# Fitting a nanobody to a DUF4376 protein

This site on a DUF4376 domain-containing protein from Rhizobiaceae posed a mixed chemical problem. Its helices exposed aromatic and aliphatic side chains among charged ones, so a binder had to cover greasy surface without stranding charges.

Target sequence: MDISKLVNSEDLFELNLAGPDTDELVGIRFMIRSAESDAVKRVVRQHSDKFLASRKKKLTASKVEAEYLDKAAASVASWDWGDHNWKGEKPECTFEKAREVLEEAAWIYDQVATASEDRANFTKSLAKGSAKP

Starting nanobody: QVQLVESGGGLVQAGGSLRLSCVVSGSVFSSNFMGWYRQAPGKQRELVAAIFSDGRTAYVDSVKGRFTISKDNAKKTVYLQMNSLKPEDTADYFCNLILPRRPPQFVWGQGTQVTVSS

Co-folded model of the target and the binder:
Amino acid sequence: MDISKLVNSEDLFELNLAGPDTDELVGIRFMIRSAESDAVKRVVRQHSDKFLASRKKKLTASKVEAEYLDKAAASVASWDWGDHNWKGEKPECTFEKAREVLEEAAWIYDQVATASEDRANFTKSLAKGSAKP
Amino acid sequence: QVQLVESGGGLVQAGGSLRLSCVVSGSVFSSNFMGWYRQAPGKQRELVAAIFSDGRTAYVDSVKGRFTISKDNAKKTVYLQMNSLKPEDTADYFCNLILPRRPPQFVWGQGTQVTVSS
Repeated sequence: MDISKLVNSEDLFELNLAGPDTDELVGIRFMIRSAESDAVKRVVRQHSDKFLASRKKKLTASKVEAEYLDKAAASVASWDWGDHNWKGEKPECTFEKAREVLEEAAWIYDQVATASEDRANFTKSLAKGSAKP
Repeated sequence: QVQLVESGGGLVQAGGSLRLSCVVSGSVFSSNFMGWYRQAPGKQRELVAAIFSDGRTAYVDSVKGRFTISKDNAKKTVYLQMNSLKPEDTADYFCNLILPRRPPQFVWGQGTQVTVSS
């Protein structure tokens, strides 16, 4: 295997949602981009550009929350709601709709953000550990 | 669970130098922003220097040209090189990162004391 290709931050990770406060899966699947992907990095850079351009260099909770919601929303490439709905429908996976879901459902946000930040989720073929079957 | 441990503080004469270190431990090193803050007795904690994931940095005016923030991602360590120290730099110095929680979780170390004598 070419070791230079072991980790690809543009690969998607399949997140099967667990319910709130449980390990039981609910039948909803999100396809997640790495926090190191170009799409996510662009969103993060937009927020740091605003901070660096600001005169006061003050970091508030609301600005940080907006950045992290935008970051998490950018990490959602697609979704499948299975037998479930969001507000009575199966919404199209857009940045705006993903941001809405993640803002209103902290239990989904936590899983999405964790999955996107875990570099191991974007490692090719060798899986965790280096042993082969 | 993320923890921050600062070191490198101490007593130094005015004009001297110190290098602070902040080691991040835990399962994931994942912050868009890391910062050094300081708090003098009777004052509010204030940002001193910040470094972003892309390597860009920011400083408060009172330390520009004297302090340099840097990081080593392999060692999960953020540094603050402090040169030309002044008595007014005397404070507790704190490392900070922010976890992507709802609400965002500001994680602080326990701090390291810097005392600059005249």

All structures and outcomes here were computed rather than measured. Numbering runs sequentially along each chain, not by an antibody scheme. Each variant was made from the current lead, initially the starting nanobody.

## 1. Phe52Trp and Phe106Val

This variant was predicted to bind worse than the current lead. Binder Phe52, in CDR2, had rested against target Ser48, Phe51 and Leu52, while CDR3 Phe106 grazed target Val64. No reliable pose emerged to explain the loss.

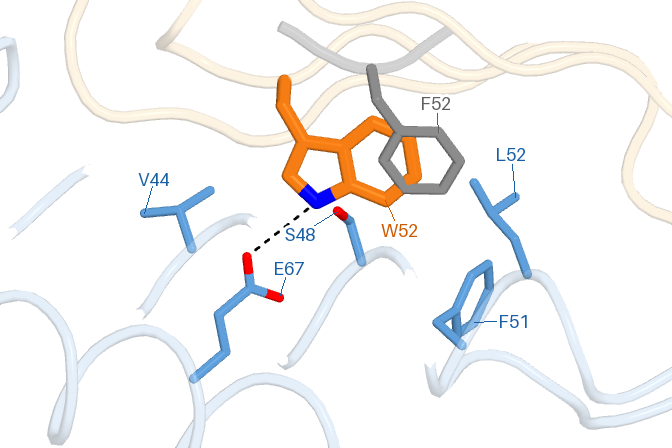
Phe52Trp, with the old side chain gray, the new orange, and target Val44, Ser48, Phe51, Leu52 and Glu67 blue. In every panel, a dashed line is a polar contact in that particular model; the discussion ignores those that don't recur across predictions.

## 2. Phe52Ser, Ile98Val and Pro104Tyr

These edits were expected to weaken binding. In CDR3, Ile98 and Pro104 had together covered target Val64, Glu65 and Tyr68. Shrinking two hydrophobic side chains and replacing a rigid proline may have loosened the fit, but the pose was too uncertain to tell.

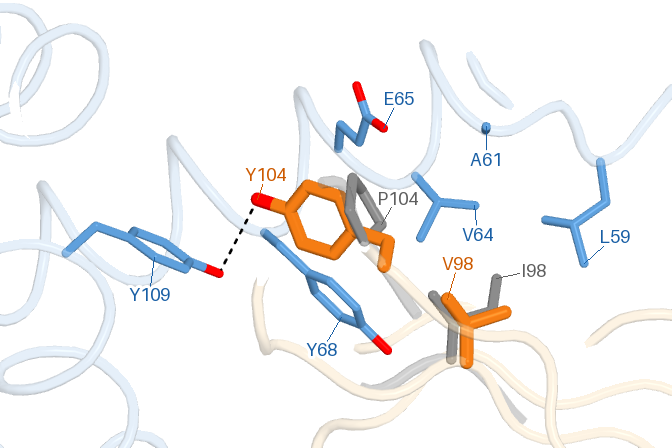
Pro104Tyr and Ile98Val with target Val64, Glu65 and Tyr68.

## 3. Ala58Leu

The modelled affinity with Ala58Leu roughly equalled that of the current lead, which stayed. The longer CDR2 side chain kept its contact with target Lys57 and reached target Phe51, without evident benefit.

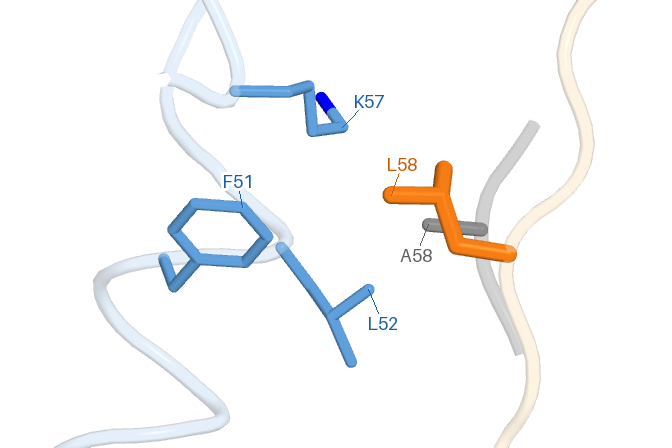
Ala58Leu with target Phe51, Leu52 and Lys57.

## 4. Asn32Val and Arg101Gly

This pair was predicted to bind about as well as the current lead and was not kept. In CDR1, valine replaced hydrogen bonds to target Glu67 and Lys71 with packing and a backbone bond to target Tyr68, apparently an even trade. CDR3 Arg101 had only brushed target Tyr109.

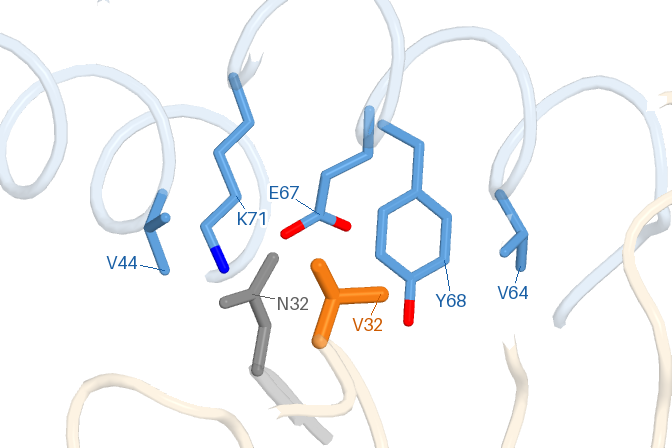
Asn32Val with target Glu67, Tyr68 and Lys71.

## 5. Val28Lys and Pro104Val

Binding was expected to be on par with the current lead, which remained. CDR1 Lys28 formed a new salt bridge with target Asp118, and binder Val104 added contact with target Tyr68. Binder Asn32 lost both hydrogen bonds, perhaps cancelling those gains.

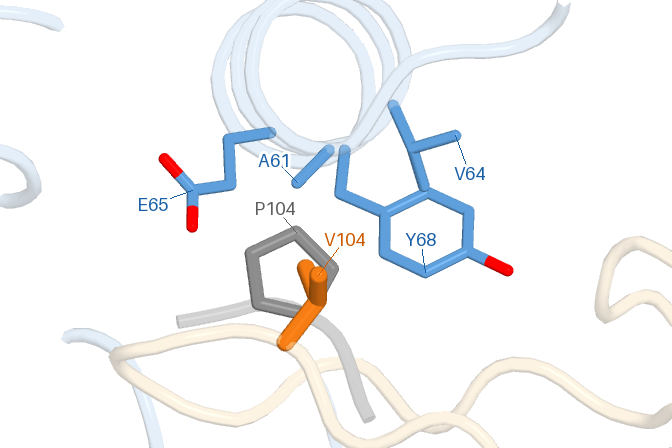
Pro104Val with target Val64, Glu65 and Tyr68.

## 6. Pro100Phe

The Pro100Phe variant was predicted to bind far better and became the current lead. The CDR3 proline had touched target Tyr68 and made a backbone hydrogen bond to Tyr109. Phenylalanine spread across target Tyr68, Lys71, Ala72, Tyr109, Ala113 and Glu117. Covering this partly aromatic surface probably outweighed the polar bonds lost by binder Asn32 and Arg102.

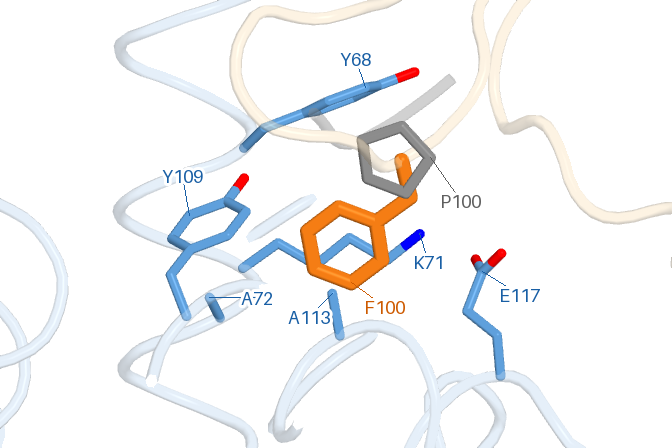
Pro100Phe with target Tyr68, Lys71, Ala72, Tyr109, Ala113 and Glu117.

## 7. Phe52Tyr and Ile98Leu

The computed affinity of this variant trailed the current lead's by a wide margin. Both edits were conservative, adding a hydroxyl near target Phe51 and Leu52 and moving a branch point near target Val64 and Tyr68. Without a dependable pose, the cause remained open.

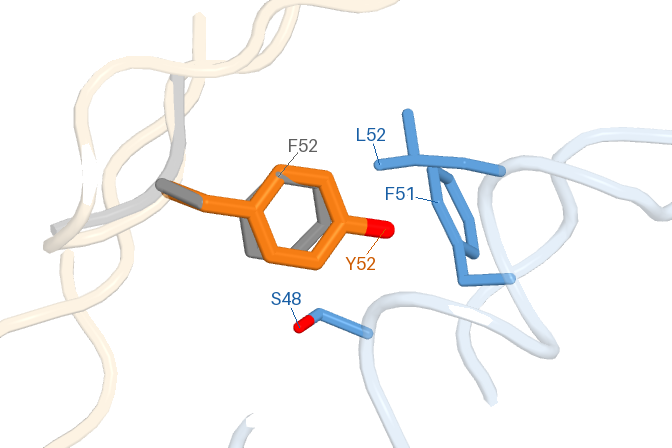
Phe52Tyr laid onto the earlier design's pose, with target Ser48, Phe51 and Leu52.

## 8. Phe33Leu, Phe100Pro and Arg101Gly

These edits were expected to give much weaker binding. CDR1 position 33 moved from target Leu59 to Val64 and Tyr68, while binder Pro100 retained only the two target tyrosines and Gly101 made little contact. The pose shifted, and binder Ile98 lost its packing against target Tyr68. Removing the ring at 100 plausibly contributed.

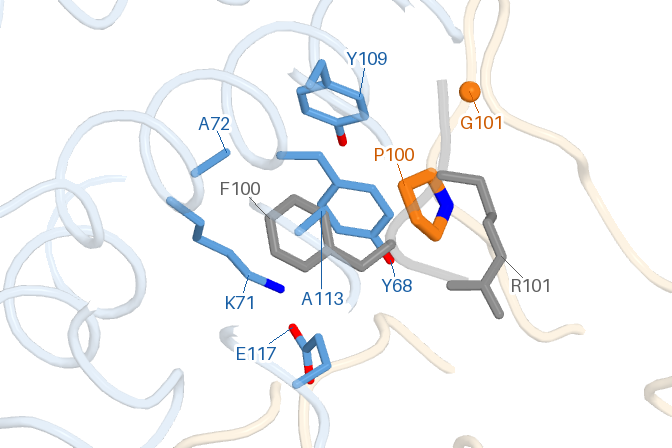
Phe100Pro and Arg101Gly with target Tyr68, Ala72, Tyr109 and Ala113.

## 9. Arg101Gly

The predicted affinity with Arg101Gly alone fell below the current lead's. The arginine had only skimmed target Tyr68 and Tyr109, yet without it binder Phe100 lost contact with target Lys71, Ala72 and Tyr109. Glycine's flexibility may have unsettled the neighbouring ring.

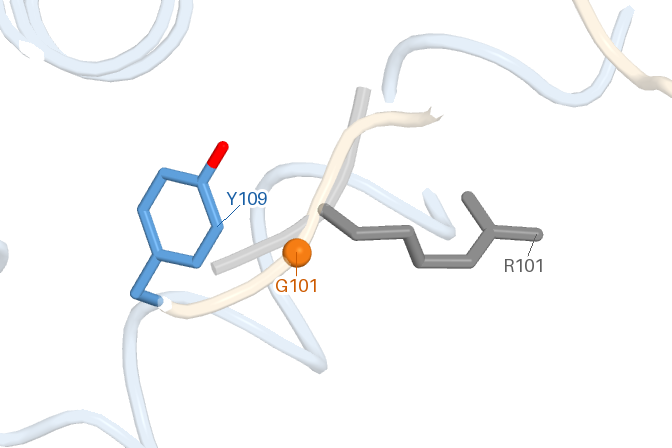
Arg101Gly with target Tyr109.

## 10. Phe100Asn, Arg101His and Phe106Leu

This variant was predicted to bind far worse. Binder Asn100 hydrogen-bonded to target Tyr109 and Glu117 but packed less broadly than phenylalanine. Binder His101 remained peripheral, and position 106 let go of target Ala61 and Val64. The new polar bonds apparently could not replace the lost packing.

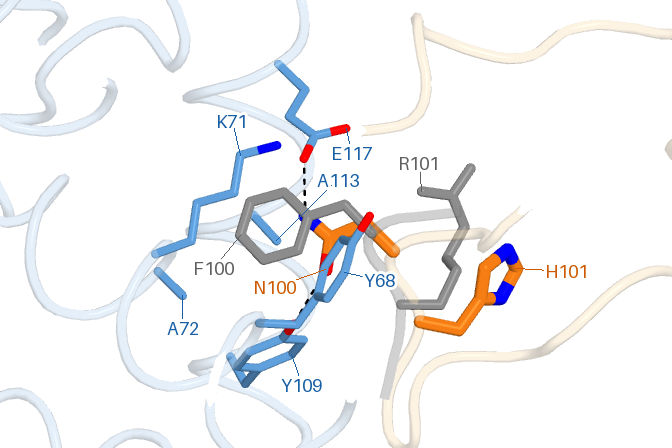
Phe100Asn and Arg101His with target Tyr68, Tyr109 and Glu117.

## 11. Arg56Tyr, Leu99Phe and Phe106Leu

Binding was expected to be much weaker than the current lead's. CDR2 Arg56 had formed a salt bridge with target Asp49, which tyrosine could not reproduce, whereas CDR3 Leu99 had scarcely met target Tyr68. No trustworthy pose emerged, and the edits' effects could not be separated.

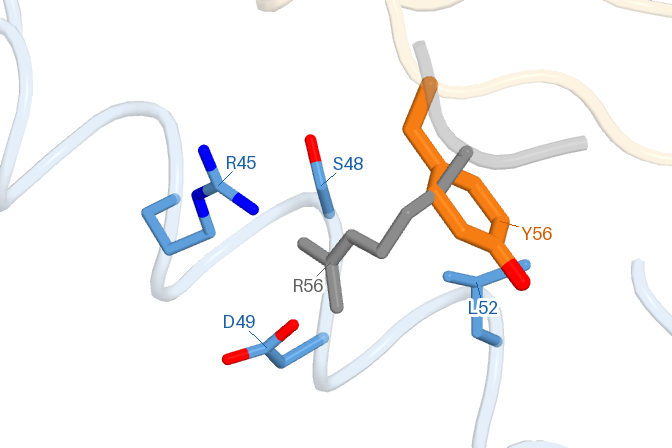
Arg56Tyr with target Arg45, Ser48, Asp49 and Leu52.

## 12. Phe52Leu, Phe100Pro and Phe106Trp

The modelled affinity of this variant exceeded that of the current lead, which it replaced. Binder Leu52 preserved contacts with target Ser48, Phe51 and Leu52, and binder Trp106 reached target Leu59 while holding Val64. CDR2 Ser53 and Asp54 gained hydrogen bonds to target Glu67 and Ser48, respectively. Binder Pro100 touched only target Tyr68. Since proline restored the starting residue, the other two edits together evidently more than compensated for the lost ring.

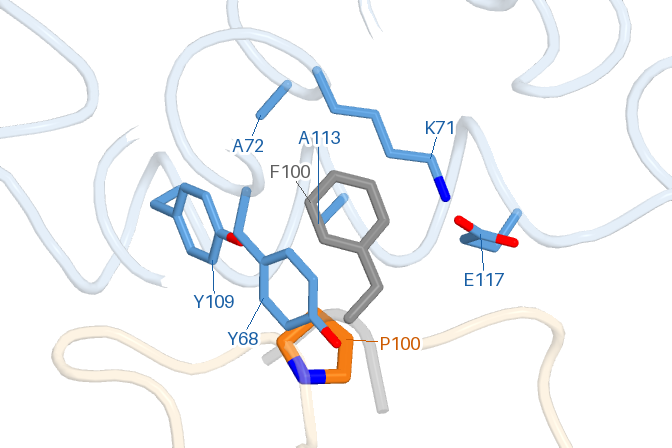
Phe100Pro with target Tyr68, Lys71, Tyr109 and Glu117.

## 13. Asp54Leu, Leu99Val and Arg102Tyr

This variant was predicted to bind far worse. Binder Arg102 had paired with target Glu65 and lain along Leu69, Glu103, Ala106 and Tyr109; tyrosine kept only the last contact. Binder Leu54 exchanged the bond to target Ser48 for contact with Val44 and Arg45, while binder position 99 stayed marginal. Lost polar anchors were a likely cause.

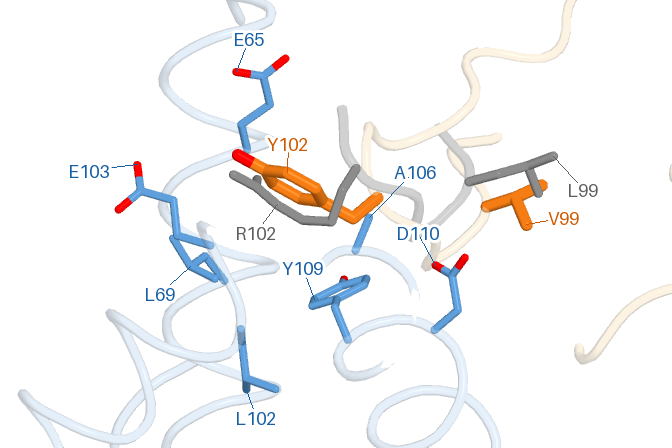
Arg102Tyr and Leu99Val with target Glu65, Leu69, Glu103 and Tyr109.

## 14. Arg102Lys

Arg102Lys was expected to bind on par with the current lead and was not adopted. Lysine kept the salt bridge to target Glu65 and all the packing except against target Leu69, suggesting that a positive charge on a long chain sufficed.

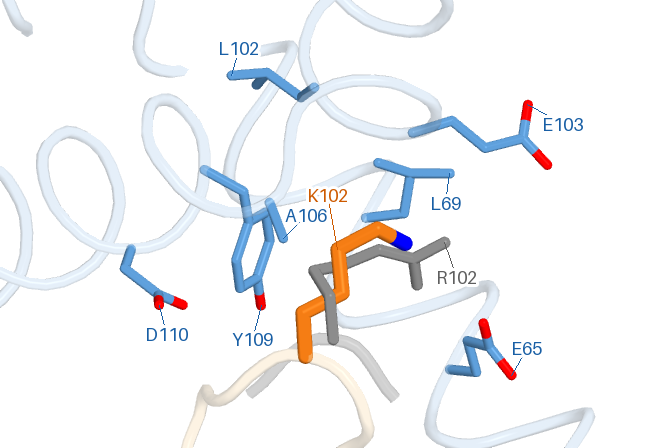
Arg102Lys with target Glu65, Glu103, Ala106 and Tyr109.

## 15. Phe33Leu and Arg101Gly

The computed affinity with this pair surpassed the current lead's, and both edits were carried forward. Binder Leu33 left target Leu59 for Val64 and Tyr68, keeping its backbone bond to the latter, while binder position 101 still made only glancing contact. Both edits had appeared in the much poorer variant 8, which lacked binder Leu52 and Trp106, so their value may have depended on context.

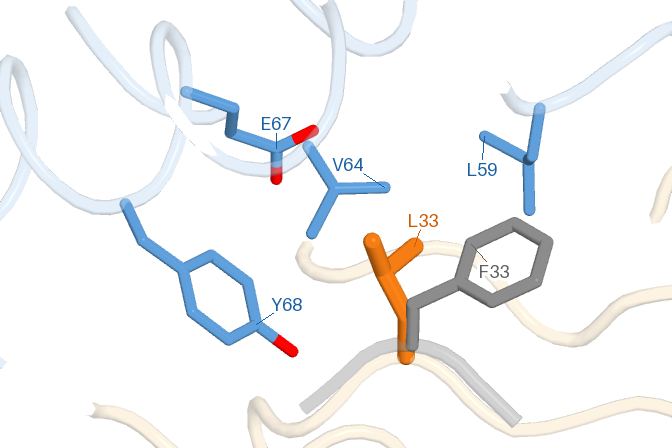
Phe33Leu with target Leu59, Val64, Glu67 and Tyr68.

## 16. Ser53Asp

The Ser53Asp variant was predicted to bind worse and was dropped. Serine had hydrogen-bonded to target Glu67, whereas aspartate found no stable partner, probably because the like charges repelled. Binder Leu33 also lost its contact with target Val64 and its backbone bond to Tyr68.

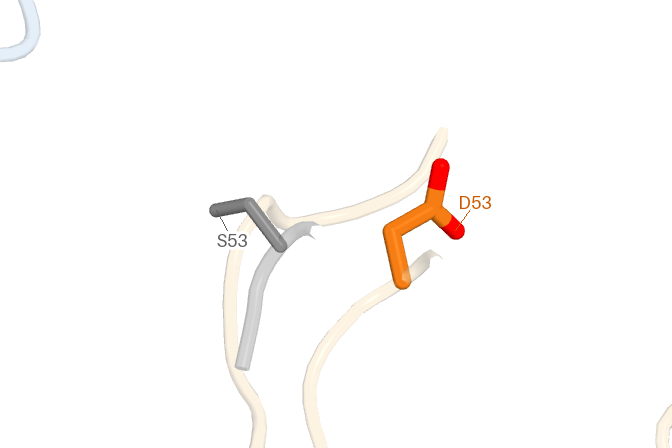
Ser53Asp, with the old binder laid onto the new pose.

## The resulting design and the target's preferences

Variant 15 was best overall, carrying Phe33Leu, Phe52Leu, Arg101Gly and Phe106Trp. It was predicted to bind far better than the start, with a confidently modelled interface.

Final sequence: QVQLVESGGGLVQAGGSLRLSCVVSGSVFSSNLMGWYRQAPGKQRELVAAILSDGRTAYVDSVKGRFTISKDNAKKTVYLQMNSLKPEDTADYFCNLILPGRPPQWVWGQGTQVTVSS

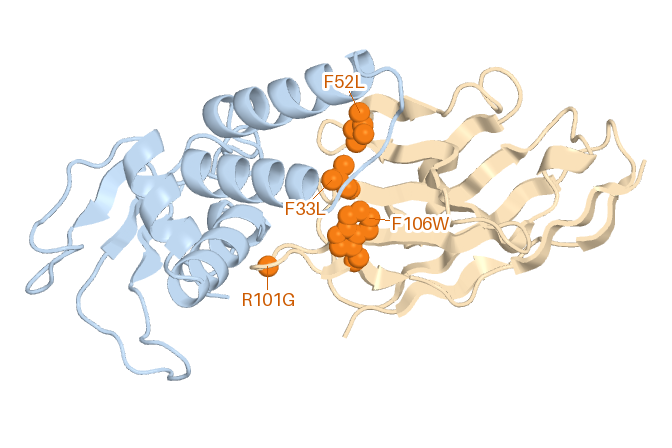
The final complex, with the target pale blue, the binder pale orange and side chains differing from the start as orange spheres.

The predictions favored hydrophobic coverage of target Val64 and Tyr68 by binder Leu33, Ile98 and Pro104, extended by Trp106 toward target Leu59 and by binder Leu52 onto target Phe51. Phenylalanine at binder position 100 helped greatly on the starting background, but proline served alongside Leu52 and Trp106.

Around that core, they favored matched polar partners: binder arginine or lysine at 102 for target Glu65, Arg56 for target Asp49, Asp54 for target Arg45 and Ser48, and neutral Ser53 for target Glu67.

They disfavored aspartate at binder position 53 and glycine at 101 beside Phe100. Tryptophan, tyrosine or serine at 52, smaller residues at 106, replacements for Ile98, and loss of charge at 54, 56 or 102 also fared poorly, though only tested in combinations.